# Editing a nanobody against Cas2

A tryptophan on a helix is the landmark of this site on Cas2, a CRISPR-associated endoribonuclease from a Leptospiraceae bacterium. Charged residues flank it, and beyond them an acidic loop leads into a strand.

Target: MKNLWIISYDISNPKRLRKVAKFLEGYGTRIQESVFKVYVNDRDIEKIKWELTKKIEEIDSIFYFRFCNSCAERIQNQNPKLFQFDKDLTFRIF

Starting nanobody: QVQLQESGGGLVQAGGSLRLSCAASGYSISGFFMGWYRQAPGKEREFVAAISSAGVTFYADSVKGRFTISRDNAKNTVYLQMNSLKPEDTAVYYCAAILVEGRRERYWGQGTQVTVSS

Predicted complex (target, then binder):
């Protein structure tokens, strides 16, 4: 079962920042400068966590927010046509 | 803060098996990714195996199919079952507790020696 996850990071080093962003582009879509959405099952989110922890240092931080589908539909967005959070559209971007 | 103590190392002949244990104290491991790393003389510490807080496992290519990581959160312990051991597996094996959310924090044990004779 796949869920929407929002991944938010604070990475000070430009090289590490680029590595993290490039990795996440393989799974999902950037919605803010340091925020991605991914639509993945529990196994893949654990893999994402593992891979990201290898790419960051102690001063960096990453948070993971899991949404049920009904909760994802209620995310308010100033531009809903451009940035969509429901599961029906994430698969077409990957 | 979490304290980690490895055990179960020793001398074994090639083709043999060992089971390493890592007992944690001071904090529950249930929220951590747990891992095993190893360091041979003159080499950098290298990843061996990890298990997520949800039980998903990851292995270095060199040990896939031979080593199995597991965790018992009730005993606050993680294990590494090592089968089909090779002389190349000779190293000090270190247990690690890794916090992957928020700031990345890593805690290390003191290590246990594994020696595989040919």
């Amino acid at each position: 079962m796949k869920n929407l996850w929002i991944i938010s990071y604070d990475i000070s080093n430009p090289k590490r920042l680029r590595k993290v962003a490039k990795f996440l582009e393989g799974y999902g879509t950037r919605i803010q400068e340091s925020v991605f959405k991914v639509y993945v099952n529990d196994r893949d989110i654990e893999k994402i966590k593992w891979e990201l922890t290898k790419k960051i240092e102690e001063i960096d931080s990453i948070f993971y927010f899991r949404f049920c589908n009904s909760c994802a539909e209620r995310i308010q967005n100033q531009n809903p046509k451009l940035f969509q959070f429901d599961k029906d559209l994430t698969f077409r971007i990957f | 803060q979490v304290q980690l103590q490895e055990s179960g190392g020793g001398l074994v002949q090639a083709g043999g098996s060992l089971r390493l244990s890592c007992a944690a104290s001071g904090y529950s491991i249930s929220g951590f990714f747990m891992g095993w790393y190893r360091q041979a003389p003159g080499k950098e510490r290298e990843f061996v195996a990890a298990i997520s807080s949800a039980g998903v496992t990851f292995y270095a290519d060199s040990v896939k199919g031979r080593f199995t990581i597991s965790r018992d959160n009730a005993k606050n312990t993680v294990y590494l079952q090592m089968n089909s051991l090779k002389p190349e597996d000779t190293a000090v094996y270190y247990c690690a507790a890794i916090l992957v959310e928020g700031r990345r924090e890593r805690y290390w044990g003191q290590g246990t020696q594994v020696t595989v004779s040919s």

Numbering runs sequentially along each chain and follows no antibody scheme. Structures and outcomes were computed, not measured, with each mutant judged by how a model scored its predicted interface.

At the start, the binder's Phe33, Phe47, Ala50, Phe58 and Ile98 surrounded the target's Trp50. CDR2 met the target's Glu46, while CDR3 reached along the loop to the strand. Each mutant was made from the running best and compared with it.

## 1. E105R

E105R was superior by the score and became the running best. Neither side chain at this CDR3 position held a steady target contact. Replacing a negative charge with a positive one may have suited the acidic loop nearby.

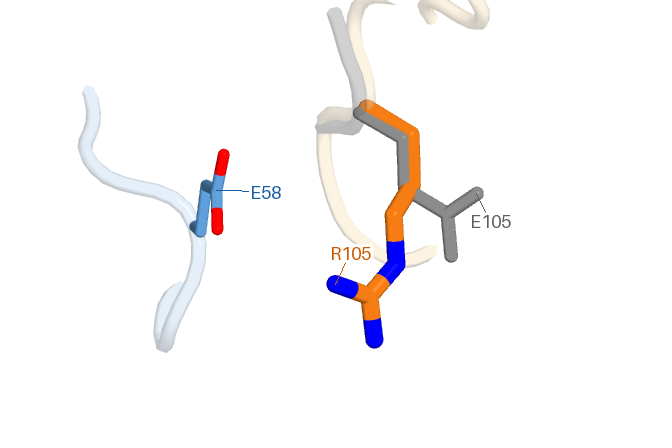
E105R near the target's Glu58, with the old side chain gray, the new one orange and the target blue. Each close-up shows one of several predicted models, with close polar atoms joined by dashes; the text follows the consensus of the predictions, so the two can differ.

## 2. F33L+R103G

By the score, F33L+R103G was far inferior. In CDR1, Leu33 kept Phe33's contact with the target's Trp50 but lost Lys49, and the binder's Ile98 slipped off Trp50. In CDR3, Arg103 had hydrogen-bonded to the target's Glu58 backbone, whereas glycine only grazed the area. Either edit could have been responsible.

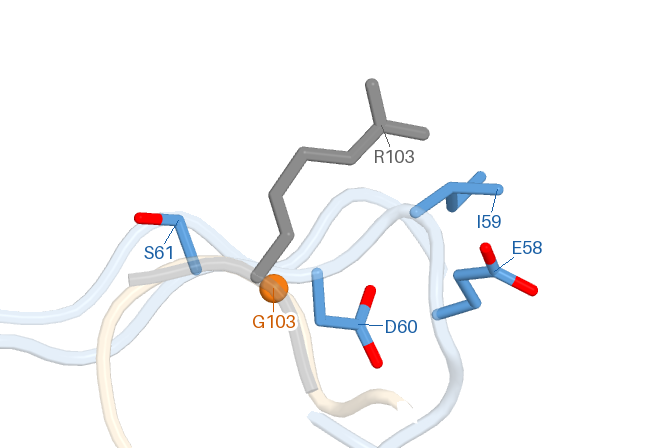
R103G beside target residues Glu58, Asp60 and Ser61.

## 3. V100T+R104K+R105Y

V100T+R104K+R105Y proved inferior by the score. Thr100 retained valine's packing on the target's Thr53 but not on Lys49. Lys104 still hydrogen-bonded to target backbone, yet lacked arginine's salt bridge to Glu57 and its packing on Thr53 and Glu57. Tyr105 found no steady partner. The thinner CDR3 contact may explain the decline.

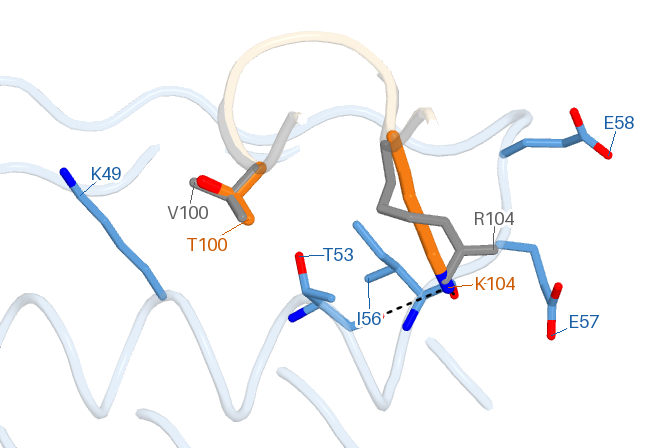
R104K and V100T with target residues Lys49, Thr53, Ile56 and Glu57.

## 4. G102V

The score rated G102V inferior, despite added contacts. Valine preserved this CDR3 position's backbone hydrogen bond with the target's Ile62 and packed on Phe63, while the binder's Arg103 gained a bond to the target's Ile59 backbone. Perhaps the loop needed glycine's flexibility to sit comfortably against the strand.

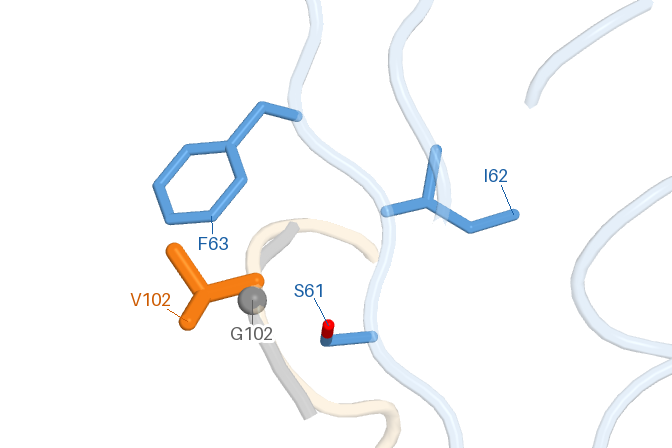
G102V against the target's Ser61, Ile62 and Phe63.

## 5. F58Q

F58Q alone was far inferior by the score. The CDR2 phenylalanine had rested on the target's Lys47 and Trp50, but glutamine reached only Trp50. A flat, nonpolar ring probably covered the indole and the lysine's hydrocarbon stem better than a flexible amide could.

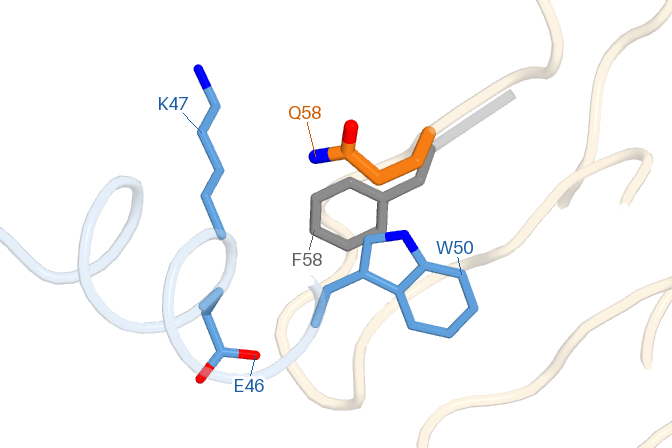
F58Q near the target's Lys47 and Trp50.

## 6. L99R+R106V

L99R+R106V came out superior by the score, and both CDR3 edits were carried forward. Position 99 had no steady contact before or after. Unlike Arg106, Val106 hydrogen-bonded through its backbone to the target's Glu58. The binder's Arg104 traded its Glu57 salt bridge and Thr53 packing for a further hydrogen bond to Thr53 and a backbone pairing with Asp60. The loop may have settled into a better fit, though neither edit can be credited alone.

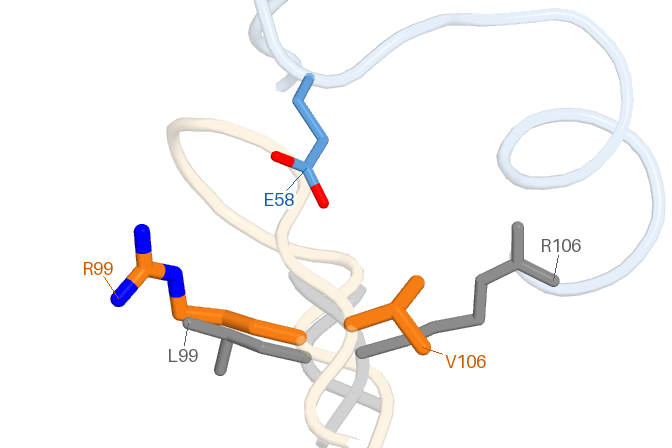
R106V and L99R, with the target's Glu58.

## 7. S28N

S28N was about level by the score and was not kept. Neither residue at this CDR1 position engaged the target steadily. A salt bridge appeared between the binder's Arg105 and the target's Glu58, without evident benefit.

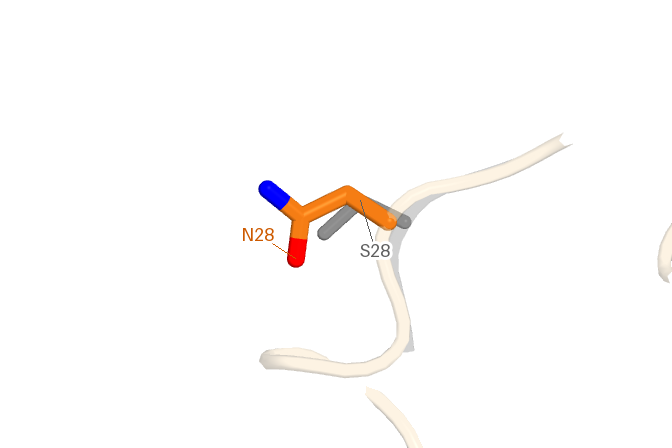
S28N, with no target residue close enough to draw.

## 8. M34L+A54S+R104F

Judged by the score, M34L+A54S+R104F was superior, and it became the running best. Position 34 in CDR1 stayed clear of the target. In CDR2, Ser54 turned alanine's packing on the target's Glu46 into a hydrogen bond, and the binder's Phe33 now touched Glu46 too.

Phe104 gave up arginine's hydrogen bonds to the target's Thr53, kept the Asp60 backbone pairing, and spread across Thr53, Ile56, Glu57 and Glu58. Even acidic loops offer carbon atoms for a ring to cover, although this mutant could not separate the edits' contributions.

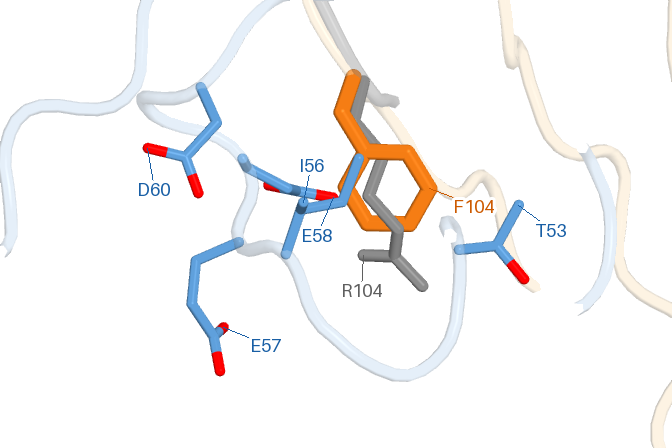
R104F among target residues Thr53, Ile56, Glu57, Glu58 and Asp60.

## 9. S52Y+T57G+V100S

S52Y+T57G+V100S was far inferior by the score, and the model could not place it reliably. Previously, Ser52 in CDR2 had hydrogen-bonded to the target's Glu46, Val100 had packed on Thr53, and the binder's Thr57 had no steady contact. Crowding by tyrosine is one possible cause.

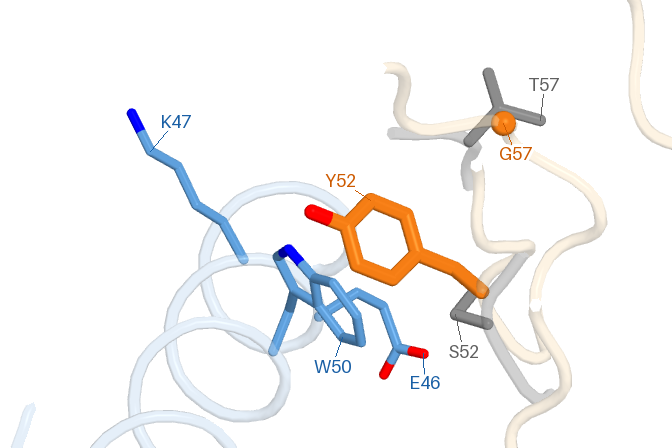
S52Y and T57G laid onto the earlier design's pose, near the target's Glu46, Lys47 and Trp50.

## 10. V106N

With V106N, the design was inferior by the score. The backbone bond to the target's Glu58 survived, but the binder's Arg103 lost its bond to that residue and Phe33 left the target's Glu46. Valine's branched side chain may have helped hold CDR3 in shape.

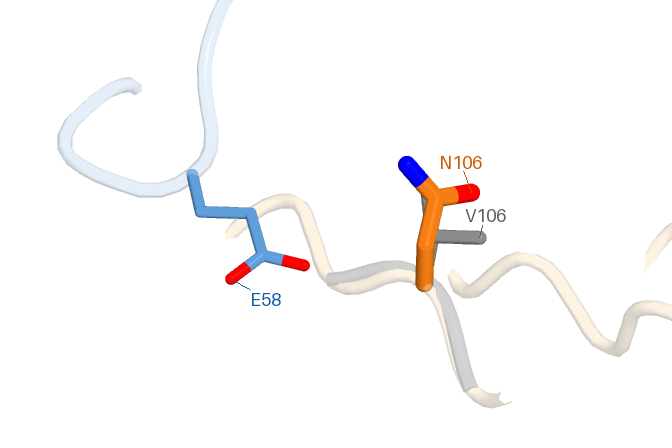
V106N beside the target's Glu58.

## 11. S53M+V56I+G102Y

The score placed S53M+V56I+G102Y far below the running best. In CDR2, Met53, like serine, only brushed the target, and the new isoleucine kept the target's Arg43 but lost Glu46. Tyr102 retained the Ile62 bond and touched Phe63, as valine had. However, the binder's Arg103 and Phe104 lost their bonds to target backbone, and Phe33 lost Lys49. Bulk at 102 may have displaced CDR3, though the other edits cloud that reading.

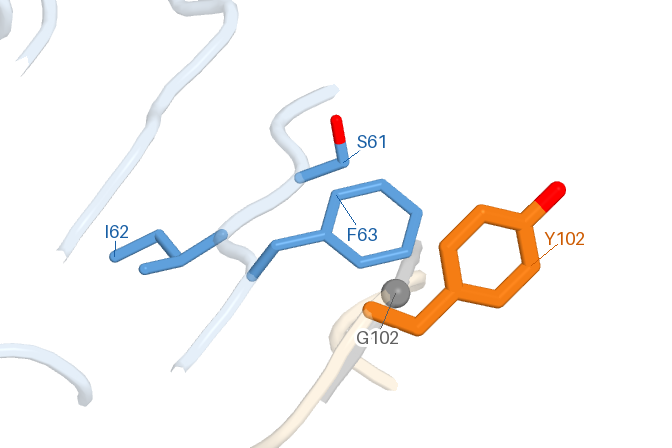
G102Y against the target's Ser61, Ile62 and Phe63.

## 12. F33L+F58Y+F104W

F33L+F58Y+F104W was far inferior by the score and yielded no trustworthy pose. It replaced two binder rings on the target's Trp50 and the ring on the acidic loop. These seemingly conservative swaps failed together, leaving the individual blame unclear.

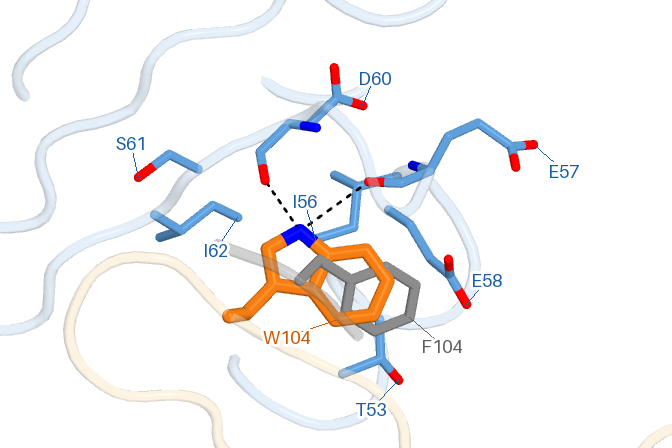
F104W with target residues Thr53, Ile56, Glu57, Glu58 and Asp60.

## 13. F32I+F104P

F32I+F104P ranked as inferior by the score. Position 32 in CDR1 had no steady contact either way. Pro104 still touched the target's Ile56, Glu57 and Glu58 but lost Thr53 and the Asp60 pairing, plausibly because proline has no backbone NH to donate. The binder's Phe33, Val56 and Arg103 also shed contacts, while Glu101 gained packing on the target's Lys49.

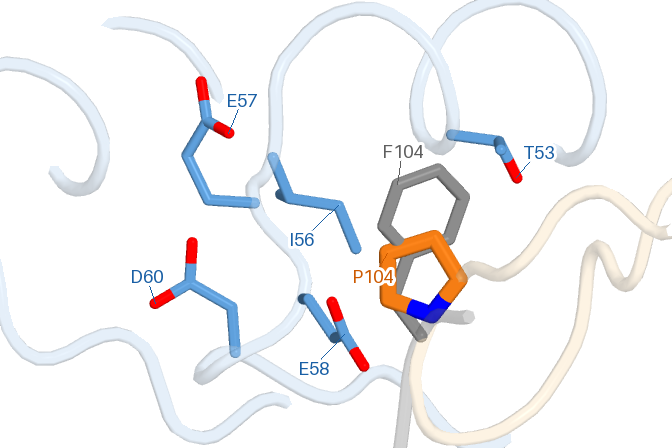
F104P near the target's Thr53, Ile56, Glu57, Glu58 and Asp60.

## 14. F33K+A50M+F104D

By the score, F33K+A50M+F104D was far inferior, with no dependable placement on the target. It put a charge and a larger side chain where the binder's Phe33 and Ala50 had met the target's Trp50, and an acid where Phe104 had faced the acidic loop. Any of these could have disrupted the fit.

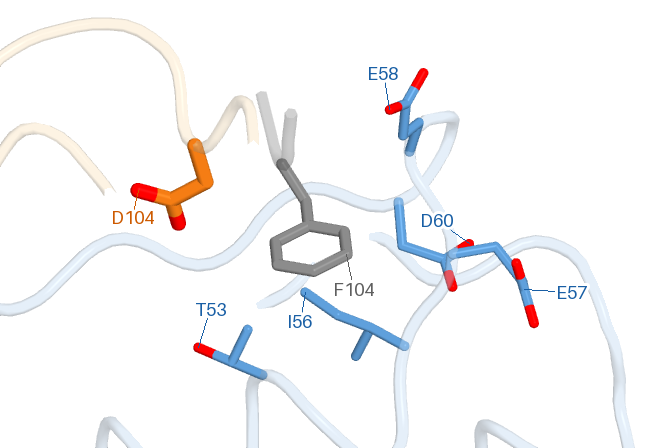
F104D with the target's Thr53, Ile56, Glu57, Glu58 and Asp60.

## 15. F104R

The reversion F104R was inferior by the score. Arginine restored the hydrogen bonds to the target's Thr53 and kept the Asp60 pairing, but packed only on Ile56 and Glu57. This isolated phenylalanine's advantage in this background, suggesting that broad coverage counted for more than the extra hydrogen bonds.

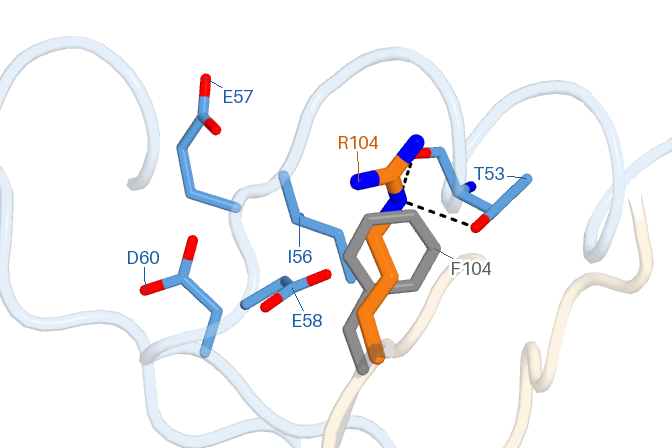
F104R among target residues Thr53, Ile56, Glu57, Glu58 and Asp60.

## 16. E101K

E101K turned out inferior by the score. In CDR3, Glu101 had formed a salt bridge with the target's Lys49 and packed on Tyr64. Lysine merely skimmed Ile62 and Tyr64, and the binder's Ser54 lost its bond to the target's Glu46. Replacing an attraction with like charges probably hurt.

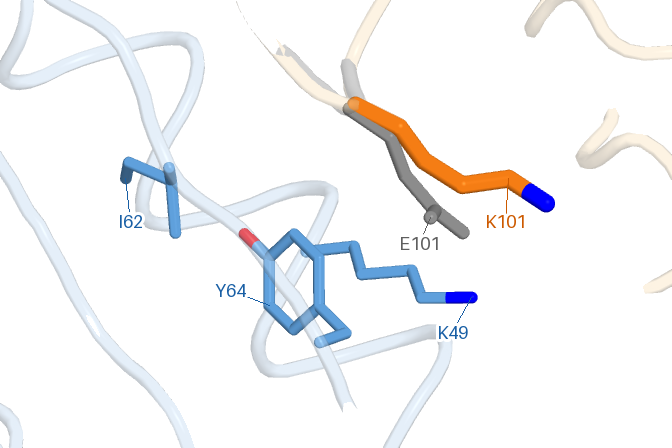
E101K near the target's Lys49, Ile62 and Tyr64.

## What the target wants

The overall best was mutant 8, carrying M34L+A54S+L99R+R104F+E105R+R106V. It was far superior to the start by the score, with a confidently predicted interface in which Arg105 formed a salt bridge with the target's Glu58.

Final nanobody: QVQLQESGGGLVQAGGSLRLSCAASGYSISGFFLGWYRQAPGKEREFVAAISSSGVTFYADSVKGRFTISRDNAKNTVYLQMNSLKPEDTAVYYCAAIRVEGRFRVYWGQGTQVTVSS

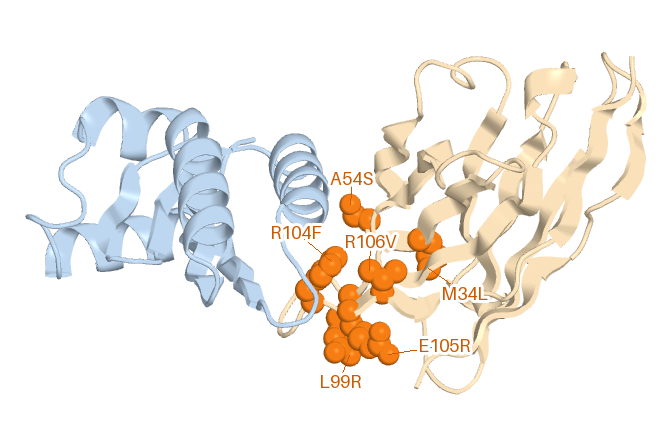
The final complex, with the target pale blue, the binder pale orange and side chains that differ from the start as orange spheres.

The predictions favor a nonpolar cradle for the target's Trp50, made from the binder's Phe33, Phe47, Ala50 and Phe58, with the clearest evidence for Phe58. The target's Glu46 was served by small hydroxyl side chains at binder positions 52 and 54, though neither was tested alone. Its Lys49 called for an acid at 101.

Along the target's loop and strand, the predictions favor glycine at binder position 102, phenylalanine at 104, arginine over glutamate at 105 and valine over asparagine at 106, with backbone hydrogen bonds to the target's Glu58, Asp60 and Ile62. They argue against glutamine at 58, lysine at 101 and added bulk at 102, and, less directly, against replacing Phe33 or putting proline or an acid at 104.